# A nanobody against a stress-response A/B barrel protein

The target is a stress-response A/B barrel domain-containing protein from Pseudomonadota. The site is a largely helical surface, and the binder is a nanobody, a single antibody domain with three variable loops, CDR1 to CDR3.

Target sequence: MIRHVVLIRFRSDMSEAQISAIFNELHELEGRLPGLRAITSGRSKSPEKMERGYMHGFVADFDDWDALQAYQDDLQHQNVGAKLVASAESGKEGILCFDIEVIDRAD

Starting nanobody: EVQLVESGGGLVQTGGSLRLSCTASGSISIFDFMGWYRQVPGTQYELVAGINSLGGTIYEDSVKGRFTISRDNAKNTLYLQMNSLKPEDTGMYYCAGFDASEFSLSWGQGTQVTVSS

Predicted structure:
């Protein structure tokens, strides 16, 4: 399984409603893209307060790297990606992207 | 670094047509997604029409059936055919290209479209 983690520093003129609308567009990909398992999104409520300004984020889980590639090639996702860069403080510098291959752990 | 230059804006009567062009200084094949955007008051840009490298298209609901986006990779040009224009279509129109590998947007300088009643 591939876990795609994205943390965003949105511009200060972005409201929570505008940010929520962007995440809602992202959630519309669920059930449409083959191999996309789930998307979760939100604002940090961490009591540790170590966000370094990256107060919002989402996690997308994929079956494999091919599913992640199909997501990257998707028109709807590409539109949201452009919107994220336009809405981020300092453009791409306000976006952290972190992809891990999740090892199945007996639990 | 690819530069984008818009042209084709102007003054037109309600019901008229315009064709916007966005010419790149280099290959537009570097862009995974290109779009025409209209500036909303403040700092927000609204997508009017978008096209990806696979030829998929997306349109704002208010322009569906009236506007057509296309790209010509050989000419490094993005187009917006605007038909049945309405006064609410008035605005500054910007071309943008999104390079997903760089998480970057390249913007043009804009072209004014004014639709008189």
């Amino acid at each position: 399984m591939i876990r795609h983690v994205v943390l965003i520093r949105f511009r200060s003129d972005m409201s929570e409603a505008q940010i929520s609308a962007i995440f809602n567009e992202l959630h519309e990909l669920e059930g449409r893209l083959p191999g996309l398992r789930a998307i979760t999104s939100g604002r940090s409520k961490s009591p540790e307060k170590m966000e370094r300004g990256y107060m919002h984020g989402f996690v997308a889980d994929f079956d494999d790297w091919d599913a992640l590639q199909a997501y990257q090639d998707d028109l709807q996702h590409q539109n949201v990606g452009a919107k994220l860069v336009a809405s981020a403080e300092s453009g791409k510098e306000g976006i952290l992207c972190f992809d891990i291959e999740v090892i199945d752990r007996a639990d | 670094e690819v530069q984008l230059v818009e042209s084709g804006g102007g003054l037109v009567q309600t019901g008229g047509s315009l064709r916007l062009s966005c010419t790149a200084s280099g290959s537009i094949s570097i862009f995974d997604f290109m779009g025409w955007y209209r500036q909303v008051p403040g700092t927000q840009y609204e997508l009017v029409a978008g096209i990806n490298s696979l030829g998929g298209t997306i349109y704002e609901d208010s322009v569906k059936g009236r506007f057509t986006i296309s790209r010509d990779n050989a000419k490094n040009t993005l187009y917006l055919q605007m038909n049945s224009l309405k006064p609410e279509d008035t605005g500054m129109y910007y071309c943008a290209g999104f390079d997903a590998s760089e998480f970057s947007l390249s913007w043009g300088q804009g072209t004014q479209v004014t639709v008189s009643s």

Every structure and change in binding described here is computed by a model, not measured. Residues are numbered sequentially along each chain, without an antibody numbering scheme.

At the start, binder F33, N52 and I58 gather around target L75. F33 also lies against target Q78 and N79, and N52 hydrogen-bonds to Q78. Further along the helix, binder F98 covers target G81 and A82, binder F103 meets V85, and binder L105 meets A82 and A86. Binder E102 forms a salt bridge with target K92. Each mutant is made from, and compared with, the working design, meaning the best so far.

## The CDR2 edge and the CDR3 patch

The mutant L54E is predicted to bind far more weakly than the starting design. Binder L54 only grazes target D73, and with glutamate there the model cannot settle on a binding position. Repulsion between two neighboring carboxylates is a plausible cause, though there is no reliable structure to confirm it. L54 stays.

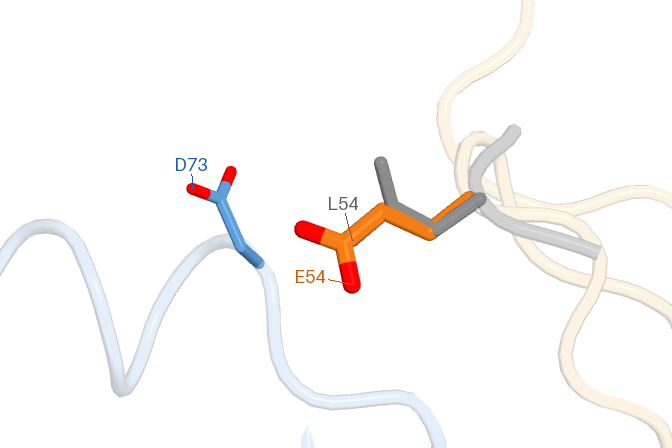
Binder L54E, laid onto the earlier pose near target D73, with the old side chain gray, the new one orange and the target residue blue. In every panel, a dashed line is a polar contact in that particular model; the text follows the consensus of the predictions, so the two can differ.

With F103L in CDR3, predicted affinity is higher. The leucine keeps the contact with target V85 and adds one with K92, while binder F98 now reaches V85 too. The smaller side chain may let the loop sit more snugly on the helix. The salt bridge from binder E102 to K92 disappears, which suggests it is dispensable. This mutant becomes the working design.

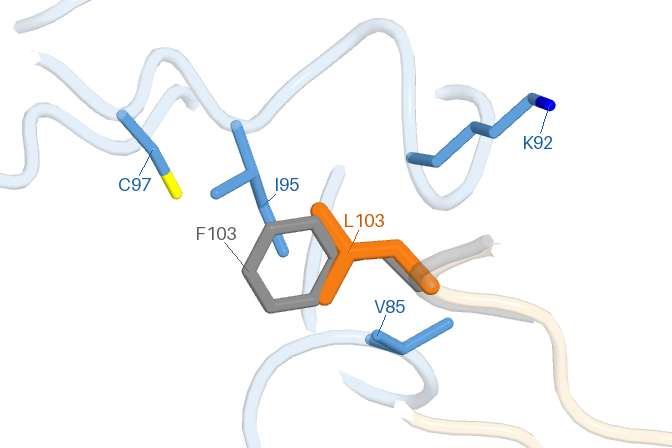
Binder F103L with target V85, K92, I95 and C97.

F98I scores below the working design and is dropped. The phenylalanine spans target G81, A82 and V85, whereas isoleucine misses G81, and binder L103 loses V85 as well. Glycine has no side chain, so it leaves a flat spot on the helix that a ring probably covers better than a branched group can. New framework contacts, from binder Y37 and L47 to target N79 and from binder E46 to target K83, do not make up the difference.

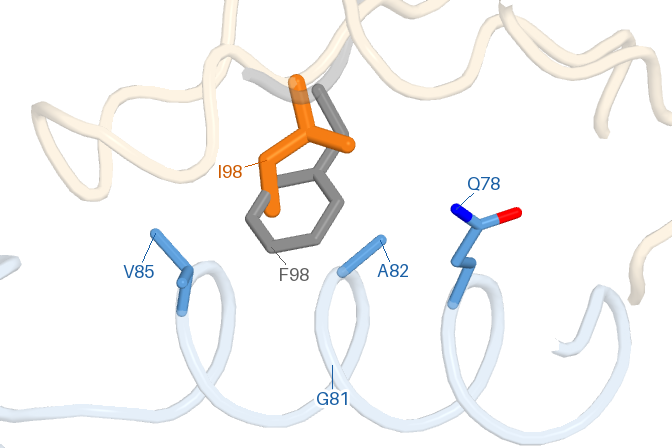
Binder F98I facing target Q78, G81, A82 and V85.

## Along the helical face

Together, I58L, A100V and S101W come out ahead in the prediction. Binder position 58 rests on target L75 before and after. Binder A100 and S101 have no consistent partners, but V100 and W101 both lie against target Q72. The rest of CDR3 also engages more of the target: F98 adds Q78, L103 adds I95 and L105 adds V85. Broader burial of surface may explain the gain, although no single mutation can be credited. All three are carried forward.

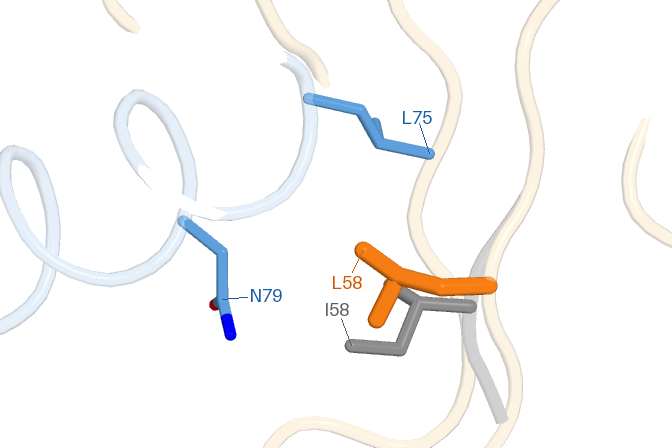
Binder I58L beside target L75 and N79.

The combination of D32S, I51W and T57L is predicted to be harmful. Old and new side chains alike are peripheral, with binder position 32 skimming target Q78 and positions 51 and 57 skimming L75. Other binder residues even gain contacts with target D73 and N79, so the contacts do not explain the decline. Position 51 usually points into a nanobody's core, where tryptophan might be hard to accommodate. None of these mutations is kept.

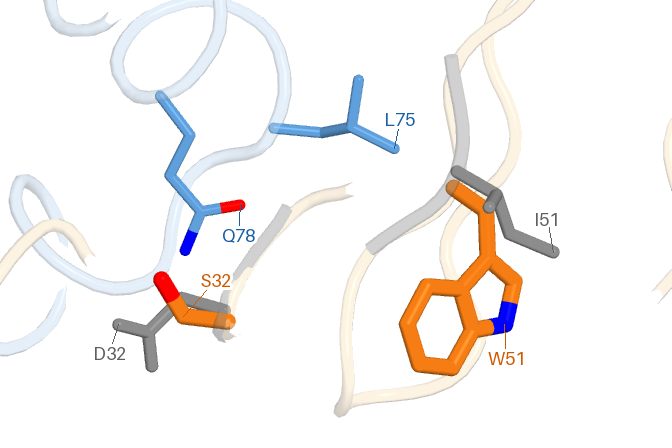
Binder D32S and I51W with target L75 and Q78.

A mutant carrying F33W, I51F and T57V scores far below the working design and is discarded. Binder W33 touches the same target residues as F33, namely L75, Q78 and N79, and positions 51 and 57 remain at the fringe of L75. Binder L54 gains target D73, while binder F98 loses Q78. The larger rings may distort the fit, but such small contact changes do not account for so large a drop.

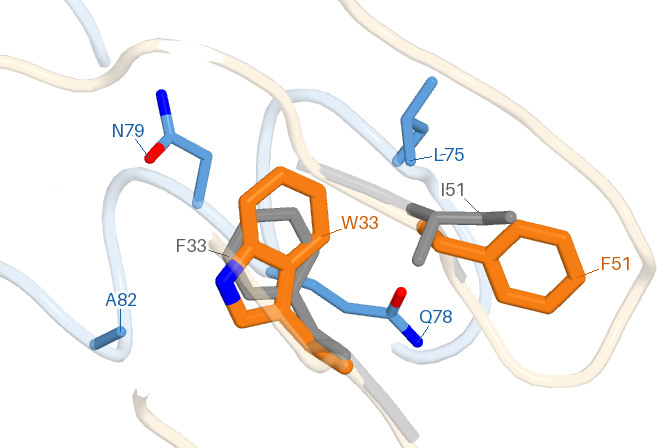
Binder F33W and I51F with target L75, Q78, N79 and A82.

With T57L, F98W and L103I, predicted affinity is much lower. Binder position 57 still hardly reaches target L75, and W98 covers the same residues as F98. The clearest change is at binder position 103, where isoleucine leaves target V85 and I95 for K92. Losing that hydrophobic packing may be costly, whether the cause is the different branching of isoleucine or the bulk of the tryptophan. Added framework contacts with target Q18 and N79 do not compensate, and the working design stands.

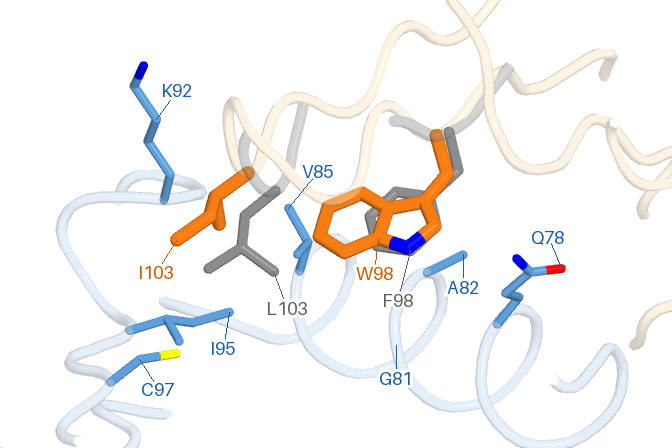
Binder F98W and L103I with target residues including G81, V85, K92 and I95.

## CDR2 around target D73 and L75

L54K leaves predicted affinity about the same. Where binder L54 just brushes target D73, lysine lies against it and forms a salt bridge. An exposed ion pair often repays little more than the cost of shedding water and ordering a flexible side chain. Set beside L54E, this suggests that a like charge here is penalized while an opposite charge earns little. Leucine is retained.

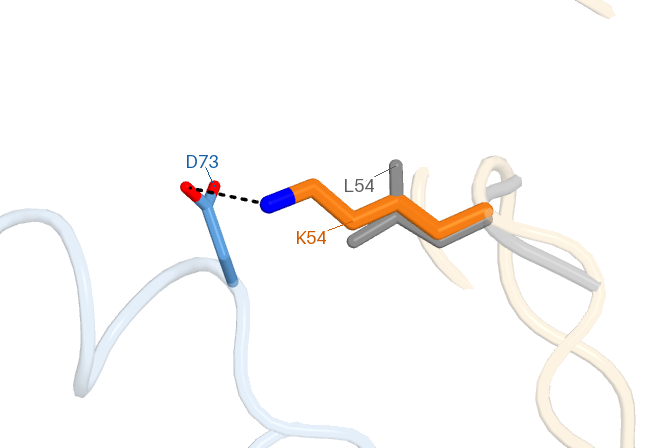
Binder L54K next to target D73.

G56E is predicted to be harmless, with no real gain. The binder's glycine is barely within reach of target L75, and glutamate makes fuller contact with it. Any benefit from that packing may be offset by bringing a charge near a hydrophobic side chain. The working design keeps G56.

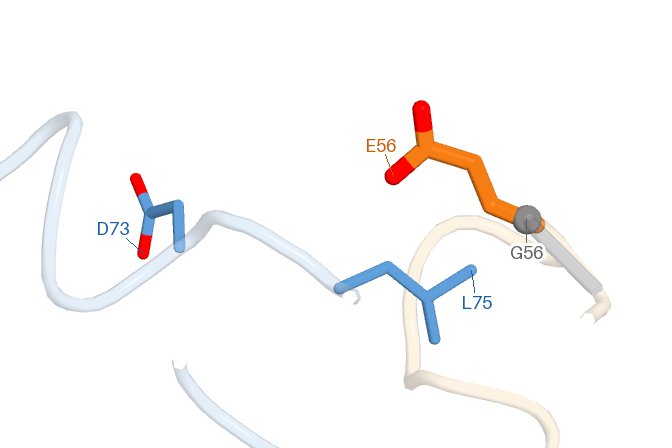
Binder G56E near target D73 and L75.

The mutant with N52Q, L58T and L103V comes out far behind in the prediction. The nanobody docks differently: binder Q52 is marginally near target R11, T58 meets target S90, and V103 lies on target Q18 and I22, with a backbone hydrogen bond to K83. These positions previously held target L75, Q78, V85 and I95. Altering both ends of the interface at once probably undermines the original arrangement, though the individual effects cannot be separated. The mutant is set aside.

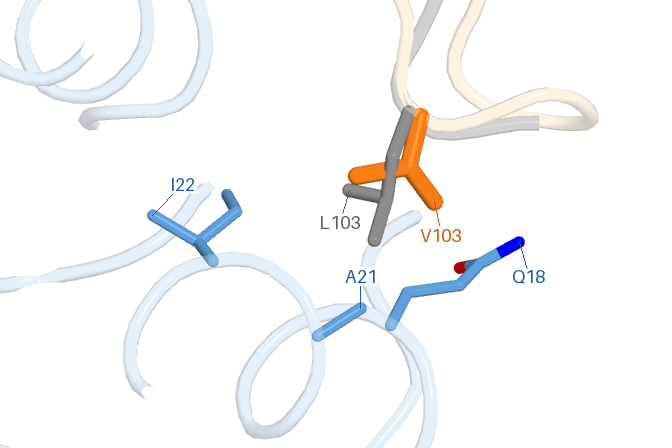
Binder L103V with target Q18, A21 and I22, the old binder laid onto the new pose.

## The CDR3 tip and the flank of target L75

Combining V100A, W101D and E102G is predicted to be very harmful. Binder positions 100 and 101 both let go of target Q72. D101 instead forms a salt bridge with target K92, and position 102 moves from the margin of K92 to that of A82 and V85. Binder F98 also loses target Q78, G81 and V85. The loop appears to rearrange, trading broad packing for an ion pair, and the mutations are not adopted.

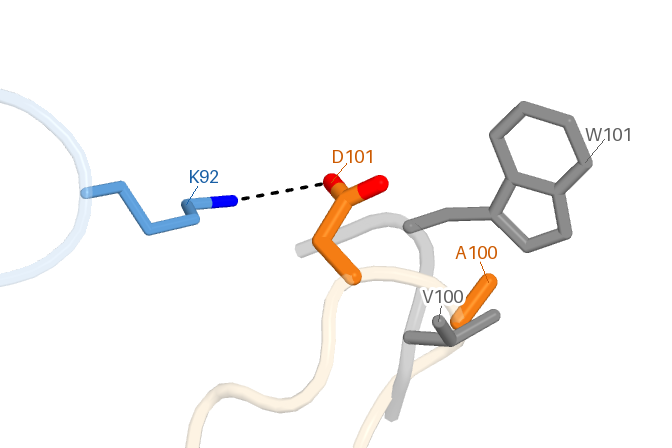
Binder W101D and V100A with target K92, the old binder laid onto the new pose.

L58W is predicted to bind much more weakly and is rejected. Tryptophan still sits on target L75, and binder L47 gains target N79, so no lost contact explains the result. The indole may simply be too large to fit comfortably in the cluster around L75.

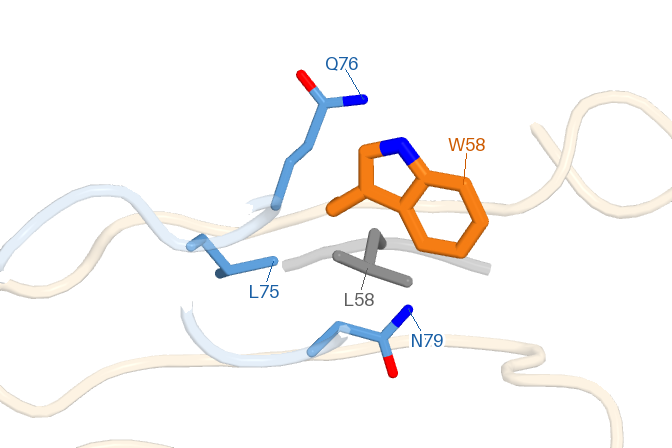
Binder L58W with target L75, Q76 and N79.

At the same position, L58V scores about level with the working design. Valine preserves the contact with target L75. Taken with the tryptophan result, this suggests that a modest aliphatic side chain is enough and that its exact shape matters little. L58 remains.

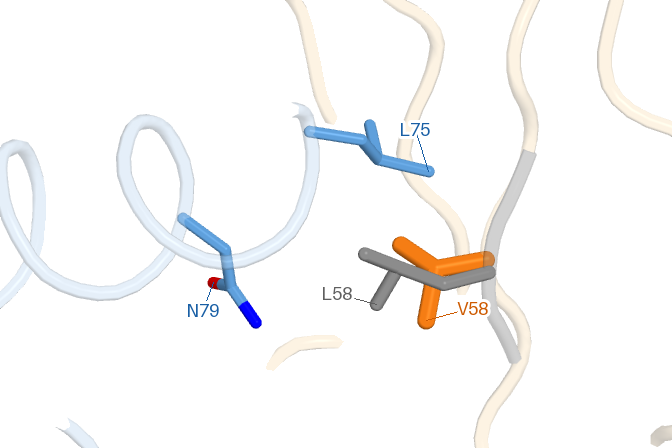
Binder L58V with target L75 and N79.

## The base of CDR3 and the CDR2 loop

D99R is predicted to bind more tightly. Neither aspartate nor arginine at this binder position makes a lasting contact with the target, yet binder W101 gains target L68 and binder L58 gains target N79. The effect therefore seems indirect. Reversing the charge may reshape CDR3 or better suit a target that is acidic overall, and the contacts cannot distinguish these explanations. R99 joins the working design.

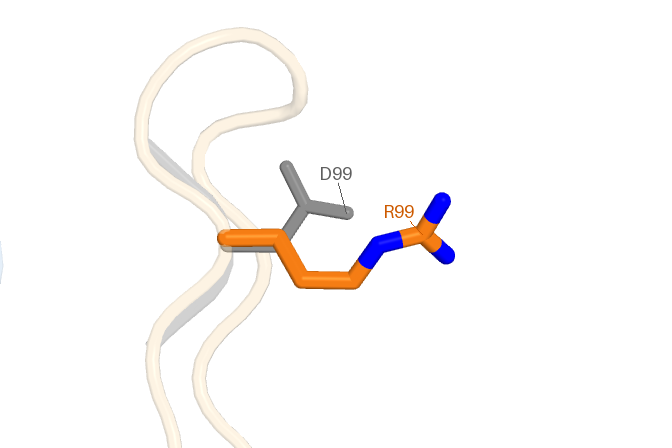
Binder D99R, with no target residue close enough to be drawn.

For L54F, G56S and E102S together, predicted affinity is lower. Binder F54 and S56 turn glancing approaches into packing against target D73 and L75 respectively, while position 102 stays at the edge of target K92. The new pairings put a hydrophobic ring against a carboxylate and a polar group against a leucine. That mismatch could contribute, but no one mutation can be blamed, and all three are left out.

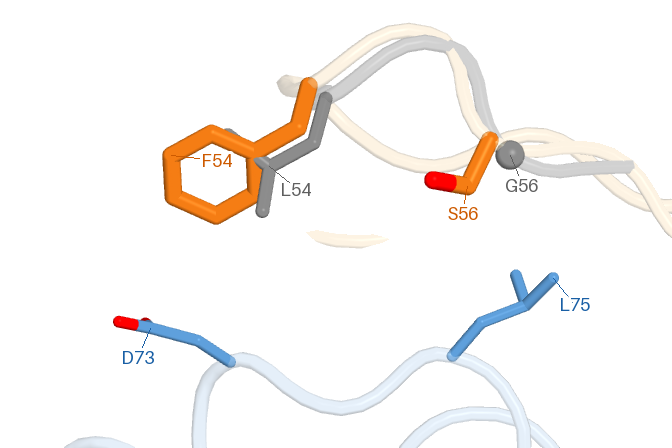
Binder L54F and G56S with target D73 and L75.

N52F, T57S and F98L jointly score far below the working design and are not retained. No reliable docking emerges, so only the old contacts can guide us. Phenylalanine cannot reproduce the side-chain hydrogen bonding of binder N52, whose partner is target Q78, and leucine lacks the ring that binder F98 lays over target G81. Either loss could matter, whereas binder T57 has only a faint contact with target L75 to lose.

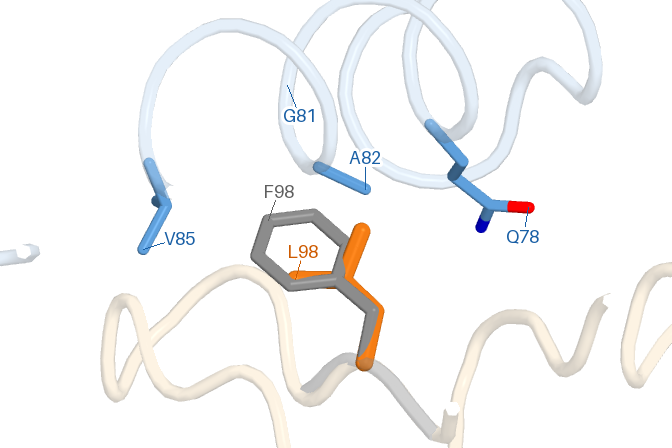
Binder F98L, laid onto the earlier pose, with target Q78, G81, A82 and V85.

## The whole interface

The best design overall carries I58L, D99R, A100V, S101W and F103L. Its predicted affinity is far higher than that of the starting nanobody, and its interface is modelled with confidence.

Final nanobody: EVQLVESGGGLVQTGGSLRLSCTASGSISIFDFMGWYRQVPGTQYELVAGINSLGGTLYEDSVKGRFTISRDNAKNTLYLQMNSLKPEDTGMYYCAGFRVWELSLSWGQGTQVTVSS

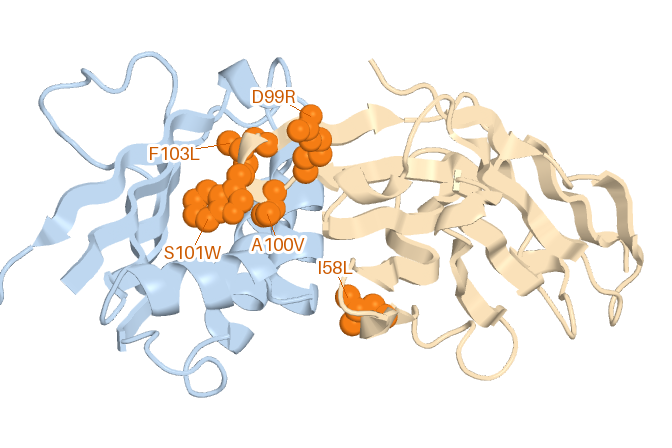
The final complex, with the target pale blue, the binder pale orange and the side chains that differ from the start as orange spheres.

The predictions favor a largely hydrophobic binder surface fitted along the target's helical face. Around target L75, Q78 and N79, that means phenylalanine at binder position 33, a hydrogen-bonding asparagine at 52, and leucine or valine at 58. In CDR3, they favor F98 over target G81 and A82, L103 against target V85 and I95, and L105 against target V85 and A86. Binder V100 and W101, favored as part of a group, extend the interface to target Q72, with W101 also reaching L68 and Q69. Arginine at binder position 99 is predicted to help without a steady contact of its own.

The predictions disfavor glutamate at binder position 54, tryptophan at 58 and isoleucine at 98. Enlarging positions 33 and 51, replacing N52 and stripping the CDR3 tip also look risky, though that evidence comes only from combined mutations. New salt bridges and added contacts at the rim do not reliably raise predicted affinity, which seems to depend more on side chains of the appropriate size and shape on the helix.